User: What surface does this minibinder cover on its target, an LmbE-family N-acetylglucosaminyl deacetylase from Pseudomonadaceae?

Target: MKFEDFGRSGAPLHAWKSSSRLASLPAVSCDELVPPHARAVVLAPHPDDEILGSGGILQLLARRKRSLMLISVTNGSASHPDSTHWTSERLGIIRPQESAEALRRLGLYMNGLQWIHGGFPDNRVGDQLVDLKRFLRTYLRPTDVIFTPWRDDGHADHEAVADAALAVGREIGAAVYEVPIWAWNWASPEDPRIPWARAHKIHLDRWTQARKRHAIQAFASQLTPDPVNGRAPPLNPATLERLQQAFEVVFL

Starting binder: MTVTVKRVSRGEDYLLVQIEVREPDGTRHAFSALDEVPPDATRVTVEVPIHPGYRVEVTFELR

This is the structural model for those sequences.
């Protein structure tokens, strides 16, 4: 049985900040995770996931001159079901452009960044798991360090991407690390699925935090109400607070 | 092999170039290049690193 509504909005930021689980996590540096000759690969199920989960990590790795690959699995075209303004076609064009602006705000362009698109259907990635694995095998290398969404992240597309990344990584001998992203919508510190024994913080300086905050603001389609039907934006402010802490979390 | 420039978008100080490559066997690769545009540039060449073994360069005249 899957928890689709583990409380409507997850634990509030103050509960996370008071939690000894999160406070006591060991730190790890990007140098430790991605050696100088390795390439870091970030897998983003939808446009924004690469910034929300890994916007700090991406900046730190770029500053250290690591080779970077971003794989955008979908174009995020299904984020506004039934919207006459945000049609699938419009979102499929706009959301990658929002990611480009976000990456620019992080200072990530041309130097060492490869940006690949999978073109998988939003909300149906798991229906094409065989094709997704084949797609990843085309681009992933044994010497890569792969950052994927957490396998229990709570979104079907994120879990499908994680399953594929873990399988391919195992096949080729690449390191695969998991990043909670969607989990910040629903999780609490006491959730038994959270693998605290594997959890590490990557600390972000104030400049890196500020650039991440600025980059998140590039996703206008996800932050503003639908201009026609008034529906609340897909990105929840409470979740964004949890995602903009002074660190990012990775499961090793 | 067929190389198609699908879309070019310009931000304040960059170009986003979206490219699709189709190999003879039907395999499809989709890439983006995000390239800085210097304020005094009259020409920008964007290199899209695609499948190992080849790359695409696209040159834009800026006027």
């Amino acid at each position: 049985m899957k928890f689709e509504d583990f409380g409507r909005s997850g634990a509030p930021l103050h509960a996370w900040k008071s939690s000894s689980r999160l406070a006591s996590l060991p730190a790890v540096s990007c140098d430790e995770l991605v050696p100088p000759h390795a390439r870091a690969v970030v897998l983003a199920p939808h446009p924004d996931d690469e910034i929300l989960g890994s916007g700090g990590i991406l900046q730190l790795l770029a500053r250290r001159k690591r080779s970077l690959m971003l794989i955008s699995v979908t174009n995020g075209s299904a984020s506004h079901p039934d919207s006459t303004h945000w049609t699938s076609e419009r979102l499929g064009i706009i959301r990658p452009q929002e990611s480009a602006e976000a990456l620019r705000r992080l200072g990530l362009y041309m130097n060492g960044l490869q940006w690949i698109h999978g073109g998988f259907p939003d909300n149906r990635v798991g229906d094409q798991l065989v094709d997704l694995k084949r797609f990843l095998r085309t681009y992933l290398r044994p010497t890569d360090v792969i950052f994927t969404p957490w396998r229990d992240d709570g979104h079907a597309d994120h879990e499908a991407v994680a399953d594929a990344a873990l399988a391919v990584g195992r096949e080729i001998g690449a390191a695969v690390y998991e990043v909670p992203i969607w989990a910040w919508n629903w999780a609490s510190p006491e959730d038994p699925r959270i693998p605290w024994a594997r959890a590490h913080k990557i600390h972000l300086d104030r400049w890196t935090q500020a650039r991440k905050r600025h980059a998140i603001q590039a996703f206008a389609s996800q932050l503003t109400p639908d201009p026609v039907n008034g529906r609340a934006p897909p990105l929840n402010p409470a979740t964004l607070e949890r995602l903009q802490q002074a660190f990012e979390v990775v499961f090793l | 092999m067929t190389v198609t420039v699908k879309r070019v978008s310009r931000g304040e100080d960059y170009l986003l170039v979206q490219i699709e490559v189709r190999e003879p066997d039907g395999t499809r690769h989709a890439f983006s290049a995000l390239d800085e545009v210097p304020p005094d540039a009259t020409r920008v060449t964007v290199e899209v690193p695609i499948h190992p073994g080849y790359r695409v360069e696209v040159t834009f005249e800026l006027r």

Reply: It covers the target's helix from Ile93 to Arg104, the loop around Tyr109 and Met110, the strand from Gln114 to His117, and Tyr139 on another helix. The binder's third strand pairs with that target strand. All structures and binding effects here are computed, not observed.

User: The starting design is our first reference. Binder His29 hydrogen-bonds to target Tyr139. Up, down or flat: how does H29R affect binding?

Reply: Down, by prediction. Arginine only grazes target Phe135 and Tyr139, perhaps being too long for the hydrogen bond. Binder Asp13 gains a bond to target Tyr109, but contacts with target Ile93, Gln97 and Glu101 are lost.

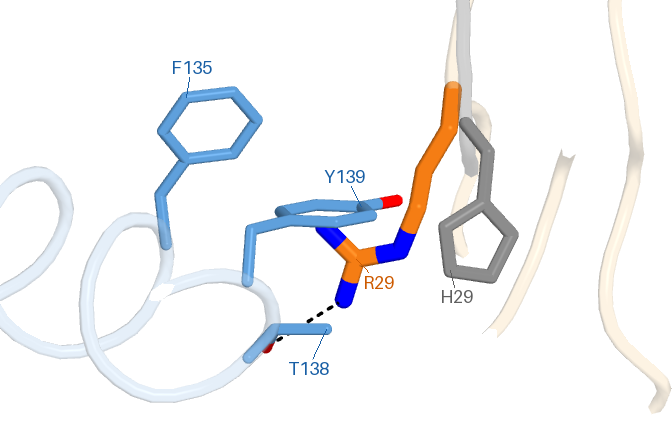
H29R beside target Phe135, Thr138 and Tyr139, with the old side chain gray, the new one orange and target residues blue. Only one of the repeated predictions is pictured each time, with dashes for its possible hydrogen bonds; a bond that most other predictions lack is treated as absent in the text.

User: Binder Ala30 rests against target His117, and their backbones hydrogen-bond. In your opinion, does A30S push affinity up or down?

Reply: Neither, the predictions suggest. Serine keeps both interactions, probably because it is nearly as small, though binder Leu34 slips off target Tyr109.

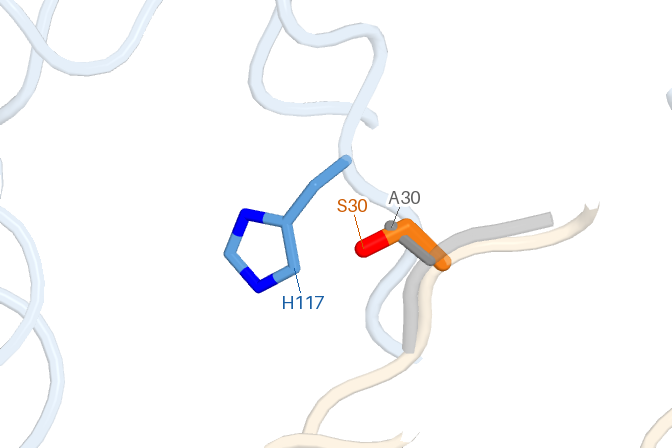
A30S beside target His117.

User: How does A30D, at that same contact, affect recognition of the target?

Reply: Predicted recognition suffers badly. The backbone bond survives, but packing on target His117 goes, as does binder Leu16's contact with target Trp115. A carboxylate may be costly to shield from water here.

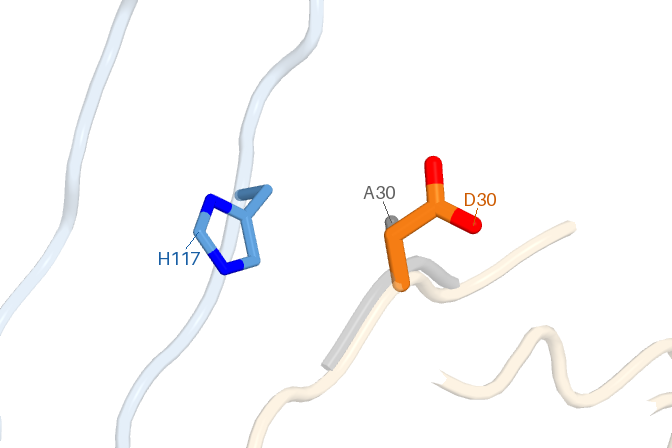
A30D beside target His117.

User: Following A30V, again against target His117, how does the mutant compare with the reference?

Reply: It is predicted to bind worse. Valine keeps alanine's contacts, but binder Tyr14 stops packing on target Glu101. The branched side chain may nudge the binder out of position.

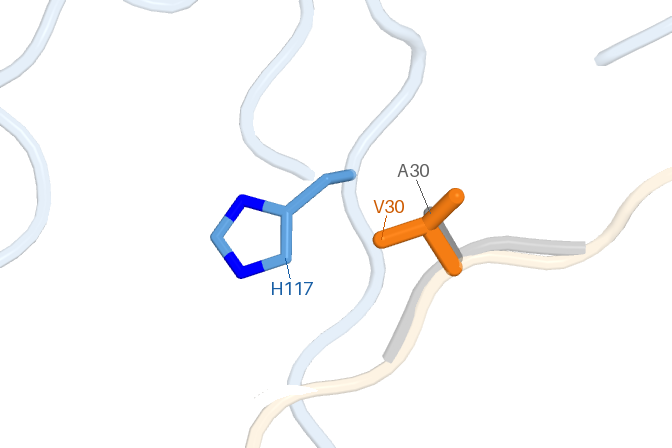
A30V beside target His117.

User: Binder Ser32 pairs backbones with target Trp115, hydrogen-bonds to His117 and lies against both. Could S32D weaken the interaction?

Reply: Yes, severely, by prediction. No reliable binding arrangement emerges. A larger, charged group probably cannot fit where the small hydroxyl sits between the rings.

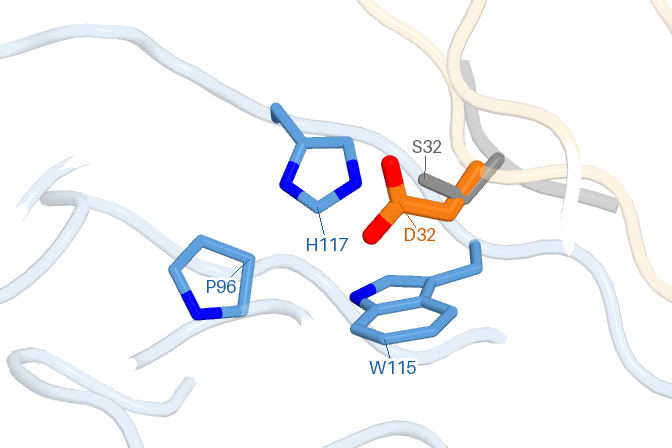
S32D overlaid on the earlier pose, with target Pro96, Trp115 and His117.

User: Binder Arg7 leans on target Ile93. How would binding shift with R7K?

Reply: It is expected to weaken. Lysine merely brushes target Ile93 and Gln97, while binder Tyr14 loses target Glu101 and binder Leu16 loses target Gln97. The charge is unchanged, so arginine's reach and flat tip may be what matter.

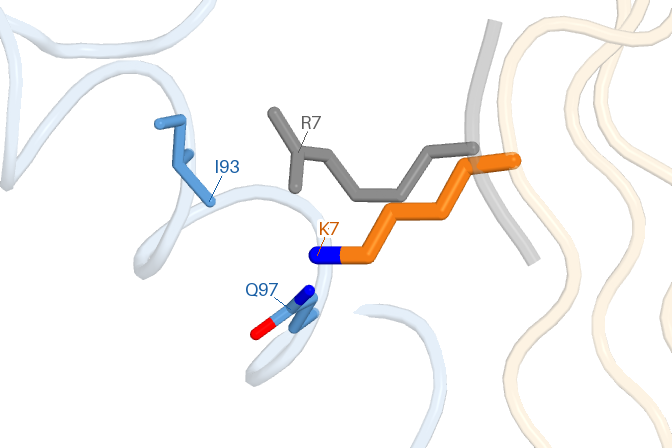
R7K near target Ile93 and Gln97.

User: Binder Leu34 nestles against target Ala100, Leu103 and Tyr109, with a backbone bond to Met110. Is L34R up, down or flat?

Reply: Far down in the predictions, with no dependable placement of the binder. Burying a charge in this hydrophobic patch is the likely problem.

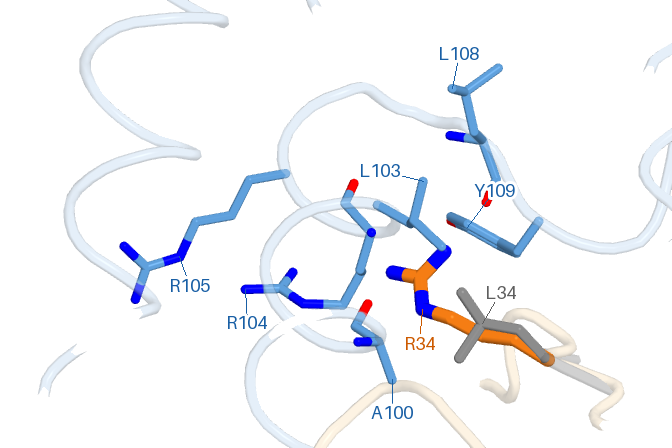
L34R overlaid on the earlier pose, with target Ala100, Leu103, Arg104 and Tyr109.

User: Back at binder His29 and its hydrogen bond to target Tyr139, which way would you say H29F pushes affinity?

Reply: Steeply down, as modelled, and the complex becomes uncertain. Phenylalanine keeps a ring but lacks the nitrogens for that bond, which may explain the loss.

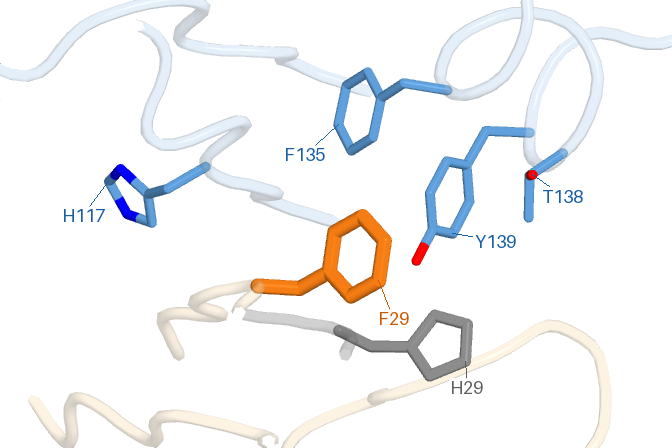
H29F near target His117, Phe135, Thr138 and Tyr139.

User: Binder Leu16 sits against target Gln97, Ala100 and Trp115. Can you help me understand what L16R does to recognition?

Reply: Predicted recognition suffers greatly, and no convincing complex forms. Leucine bridges the target's helix and strand, a largely nonpolar spot that probably cannot accommodate a long, charged side chain.

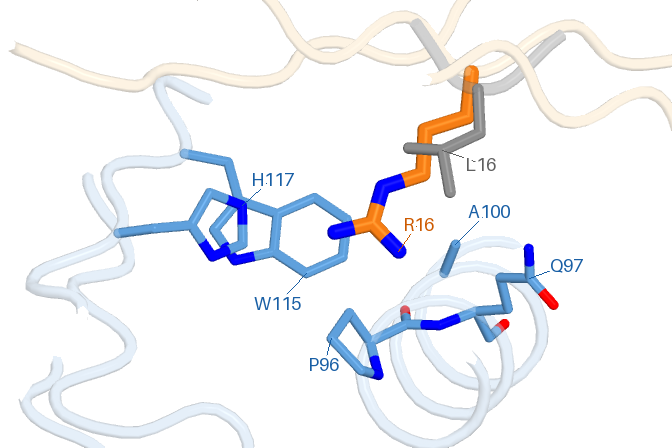
L16R overlaid on the earlier pose, with target Gln97, Ala100 and Trp115.

User: Binder Asp35 only skims target Tyr109 and Met110. After D35E, how does the mutant compare with the reference?

Reply: It is predicted to bind better and becomes the reference. Glutamate settles against target Met110. Its extra methylene probably supplies nonpolar contact while letting the charge stay in water.

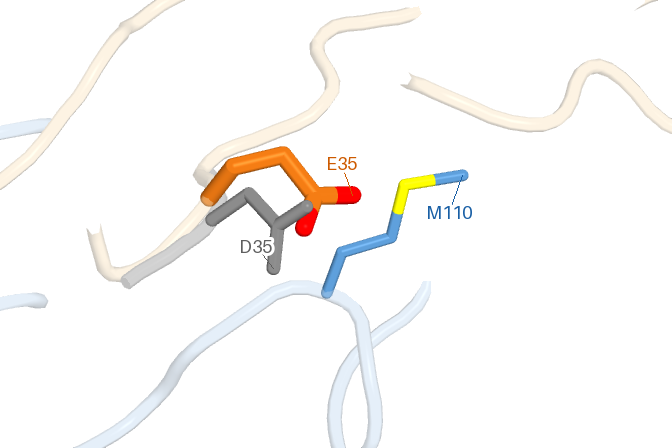
D35E beside target Met110.

User: Binder Val46, on the fourth strand, has no lasting target contact. Could V46W weaken the interaction?

Reply: Unlikely; predicted binding stays similar. Tryptophan reaches target Met110, and binder His29 gains packing on target Tyr139, but these contacts bring no clear benefit. The reference keeps valine.

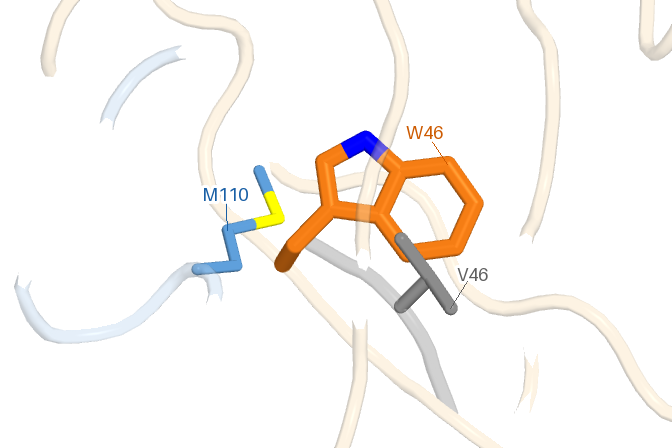
V46W near target Met110, with the old binder overlaid on the new pose.

User: In the reference, binder Ala33 also touches target Met110. How would binding shift with A33P?

Reply: It is expected to weaken sharply. Proline makes no persistent target contact. With its constrained backbone and no amide hydrogen, it probably distorts the strand that pairs with the target.

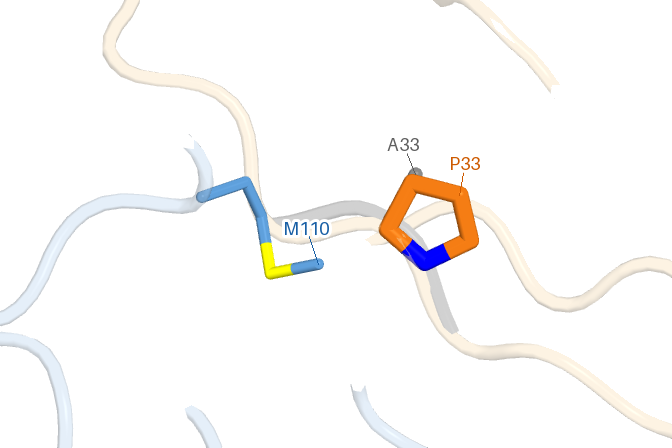
A33P near target Met110.

User: Returning to binder Leu34, against target Ala100, Leu103 and Tyr109: is L34I up, down or flat?

Reply: Flat, by prediction, so leucine stays. Isoleucine keeps that packing and adds target Trp115, but loses the backbone bond to Met110. Binder His29 also gains packing on target Tyr139. Hydrophobic character seems more important here than exact shape.

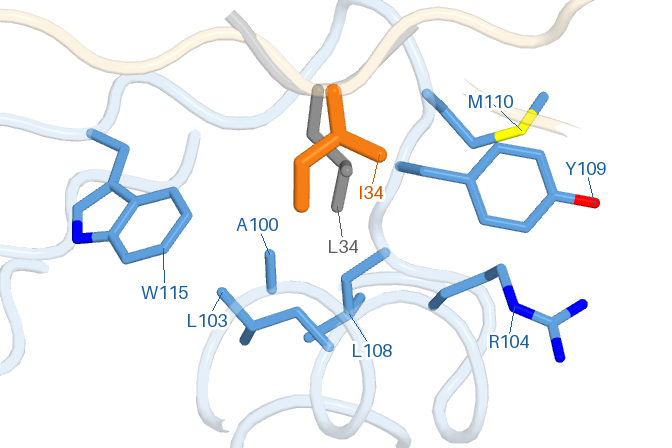
L34I among target Ala100, Leu103, Tyr109, Met110 and Trp115.

User: Binder Ala30 still rests on target His117. With D35E in place, do you think A30S pushes affinity up or down?

Reply: Neither direction, as computed. Serine keeps the backbone bond, though this time not the packing. Its small size again seems sufficient, and alanine stays.

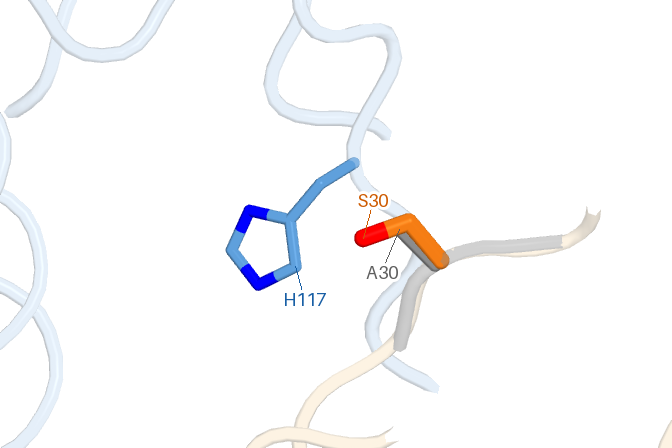
A30S beside target His117, in the design carrying D35E.

User: How does H29W, replacing the histidine bonded to target Tyr139, affect recognition?

Reply: Predicted recognition suffers heavily. Tryptophan lies against target Phe135 and Tyr139, and binder Phe31 also reaches that tyrosine, but the hydrogen bond is gone. With the arginine and phenylalanine mutants, this suggests the site favors histidine's compact, polar ring.

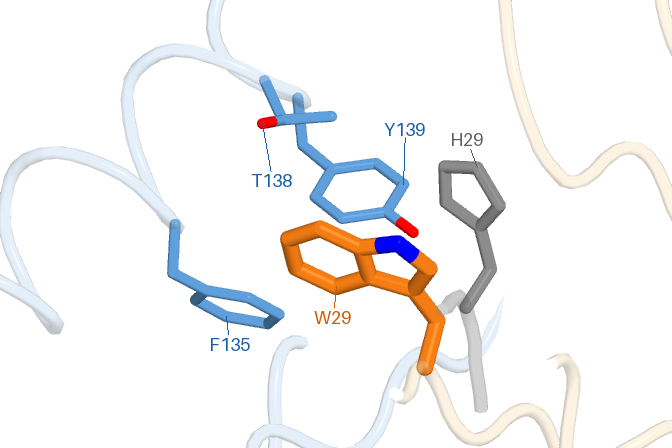
H29W beside target Phe135 and Tyr139.

User: Binder Leu62, in a loop near the chain's end, has no regular target contact. Following L62P, how does the mutant compare?

Reply: It is predicted to bind better and becomes the reference, keeping D35E. Proline stays clear of the target too, so contacts don't explain the gain. It might stiffen the binder's tail.

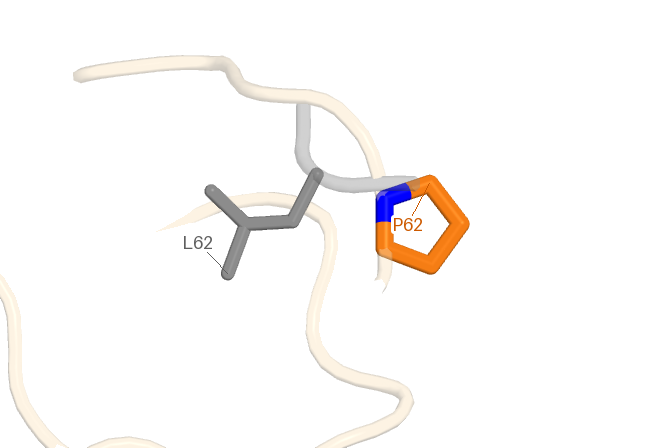
L62P, with no target residue close enough to draw.

User: Binder Glu36 lies against target Tyr109. Could E36F weaken the interaction?

Reply: Unlikely; modelled binding stays similar. Phenylalanine rests on the same tyrosine, which also gains a hydrogen bond from binder Asp13. Either side chain apparently offers enough surface, and glutamate stays.

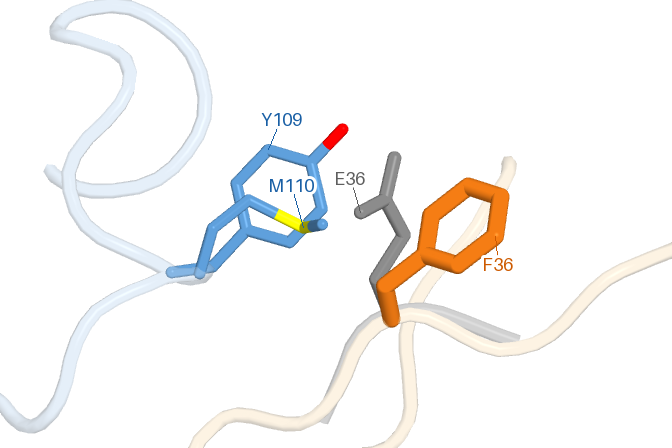
E36F near target Tyr109 and Met110.

User: Binder Glu12 forms a salt bridge with target Arg104 in the reference. How would binding shift with E12Q?

Reply: It is not expected to shift, so the reference stands. Glutamine loses the bridge and hardly reaches the arginine. Binder Asp13 still pairs with it, which may make Glu12's charge dispensable.

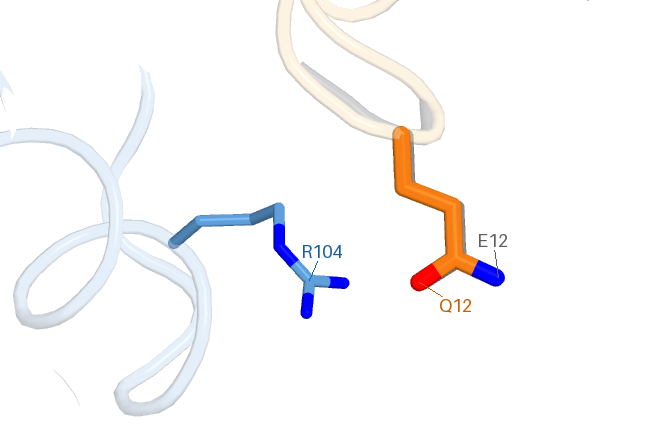
E12Q near target Arg104.

User: Which design is best overall?

Reply: The one carrying D35E and L62P, predicted to bind far better than the start, with a confidently modelled interface.

Final binder: MTVTVKRVSRGEDYLLVQIEVREPDGTRHAFSALEEVPPDATRVTVEVPIHPGYRVEVTFEPR

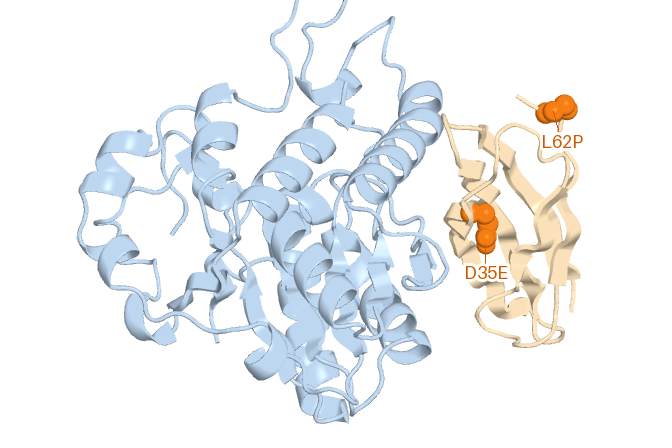
The final complex, with the target pale blue, the binder pale orange and the D35E and L62P side chains as orange spheres.

User: What does this target want from a binder?

Reply: The predictions favor a regular strand paired with target Trp115 and His117, with small, uncharged side chains: alanine or serine at binder position 30, and serine at 32. They favor hydrophobic anchors, with binder Leu16 against target Ala100 and Trp115, and leucine or isoleucine at 34 against target Leu103 and Tyr109.

Around that core, they prefer binder His29 for target Tyr139, binder Arg7 for target Ile93 and binder Glu35 for target Met110. Binder Ser9, Asp13 and Tyr14 make polar contacts with target Gln97, Arg104 and Glu101 respectively, though none is tested by mutation. Binder Pro62 is favored away from the interface, while positions 12, 36 and 46 tolerate the changes tried.

In the binder, the predictions argue against arginine at 16 or 34, aspartate at 30 or 32, valine at 30, lysine at 7, proline at 33, and larger side chains in place of His29.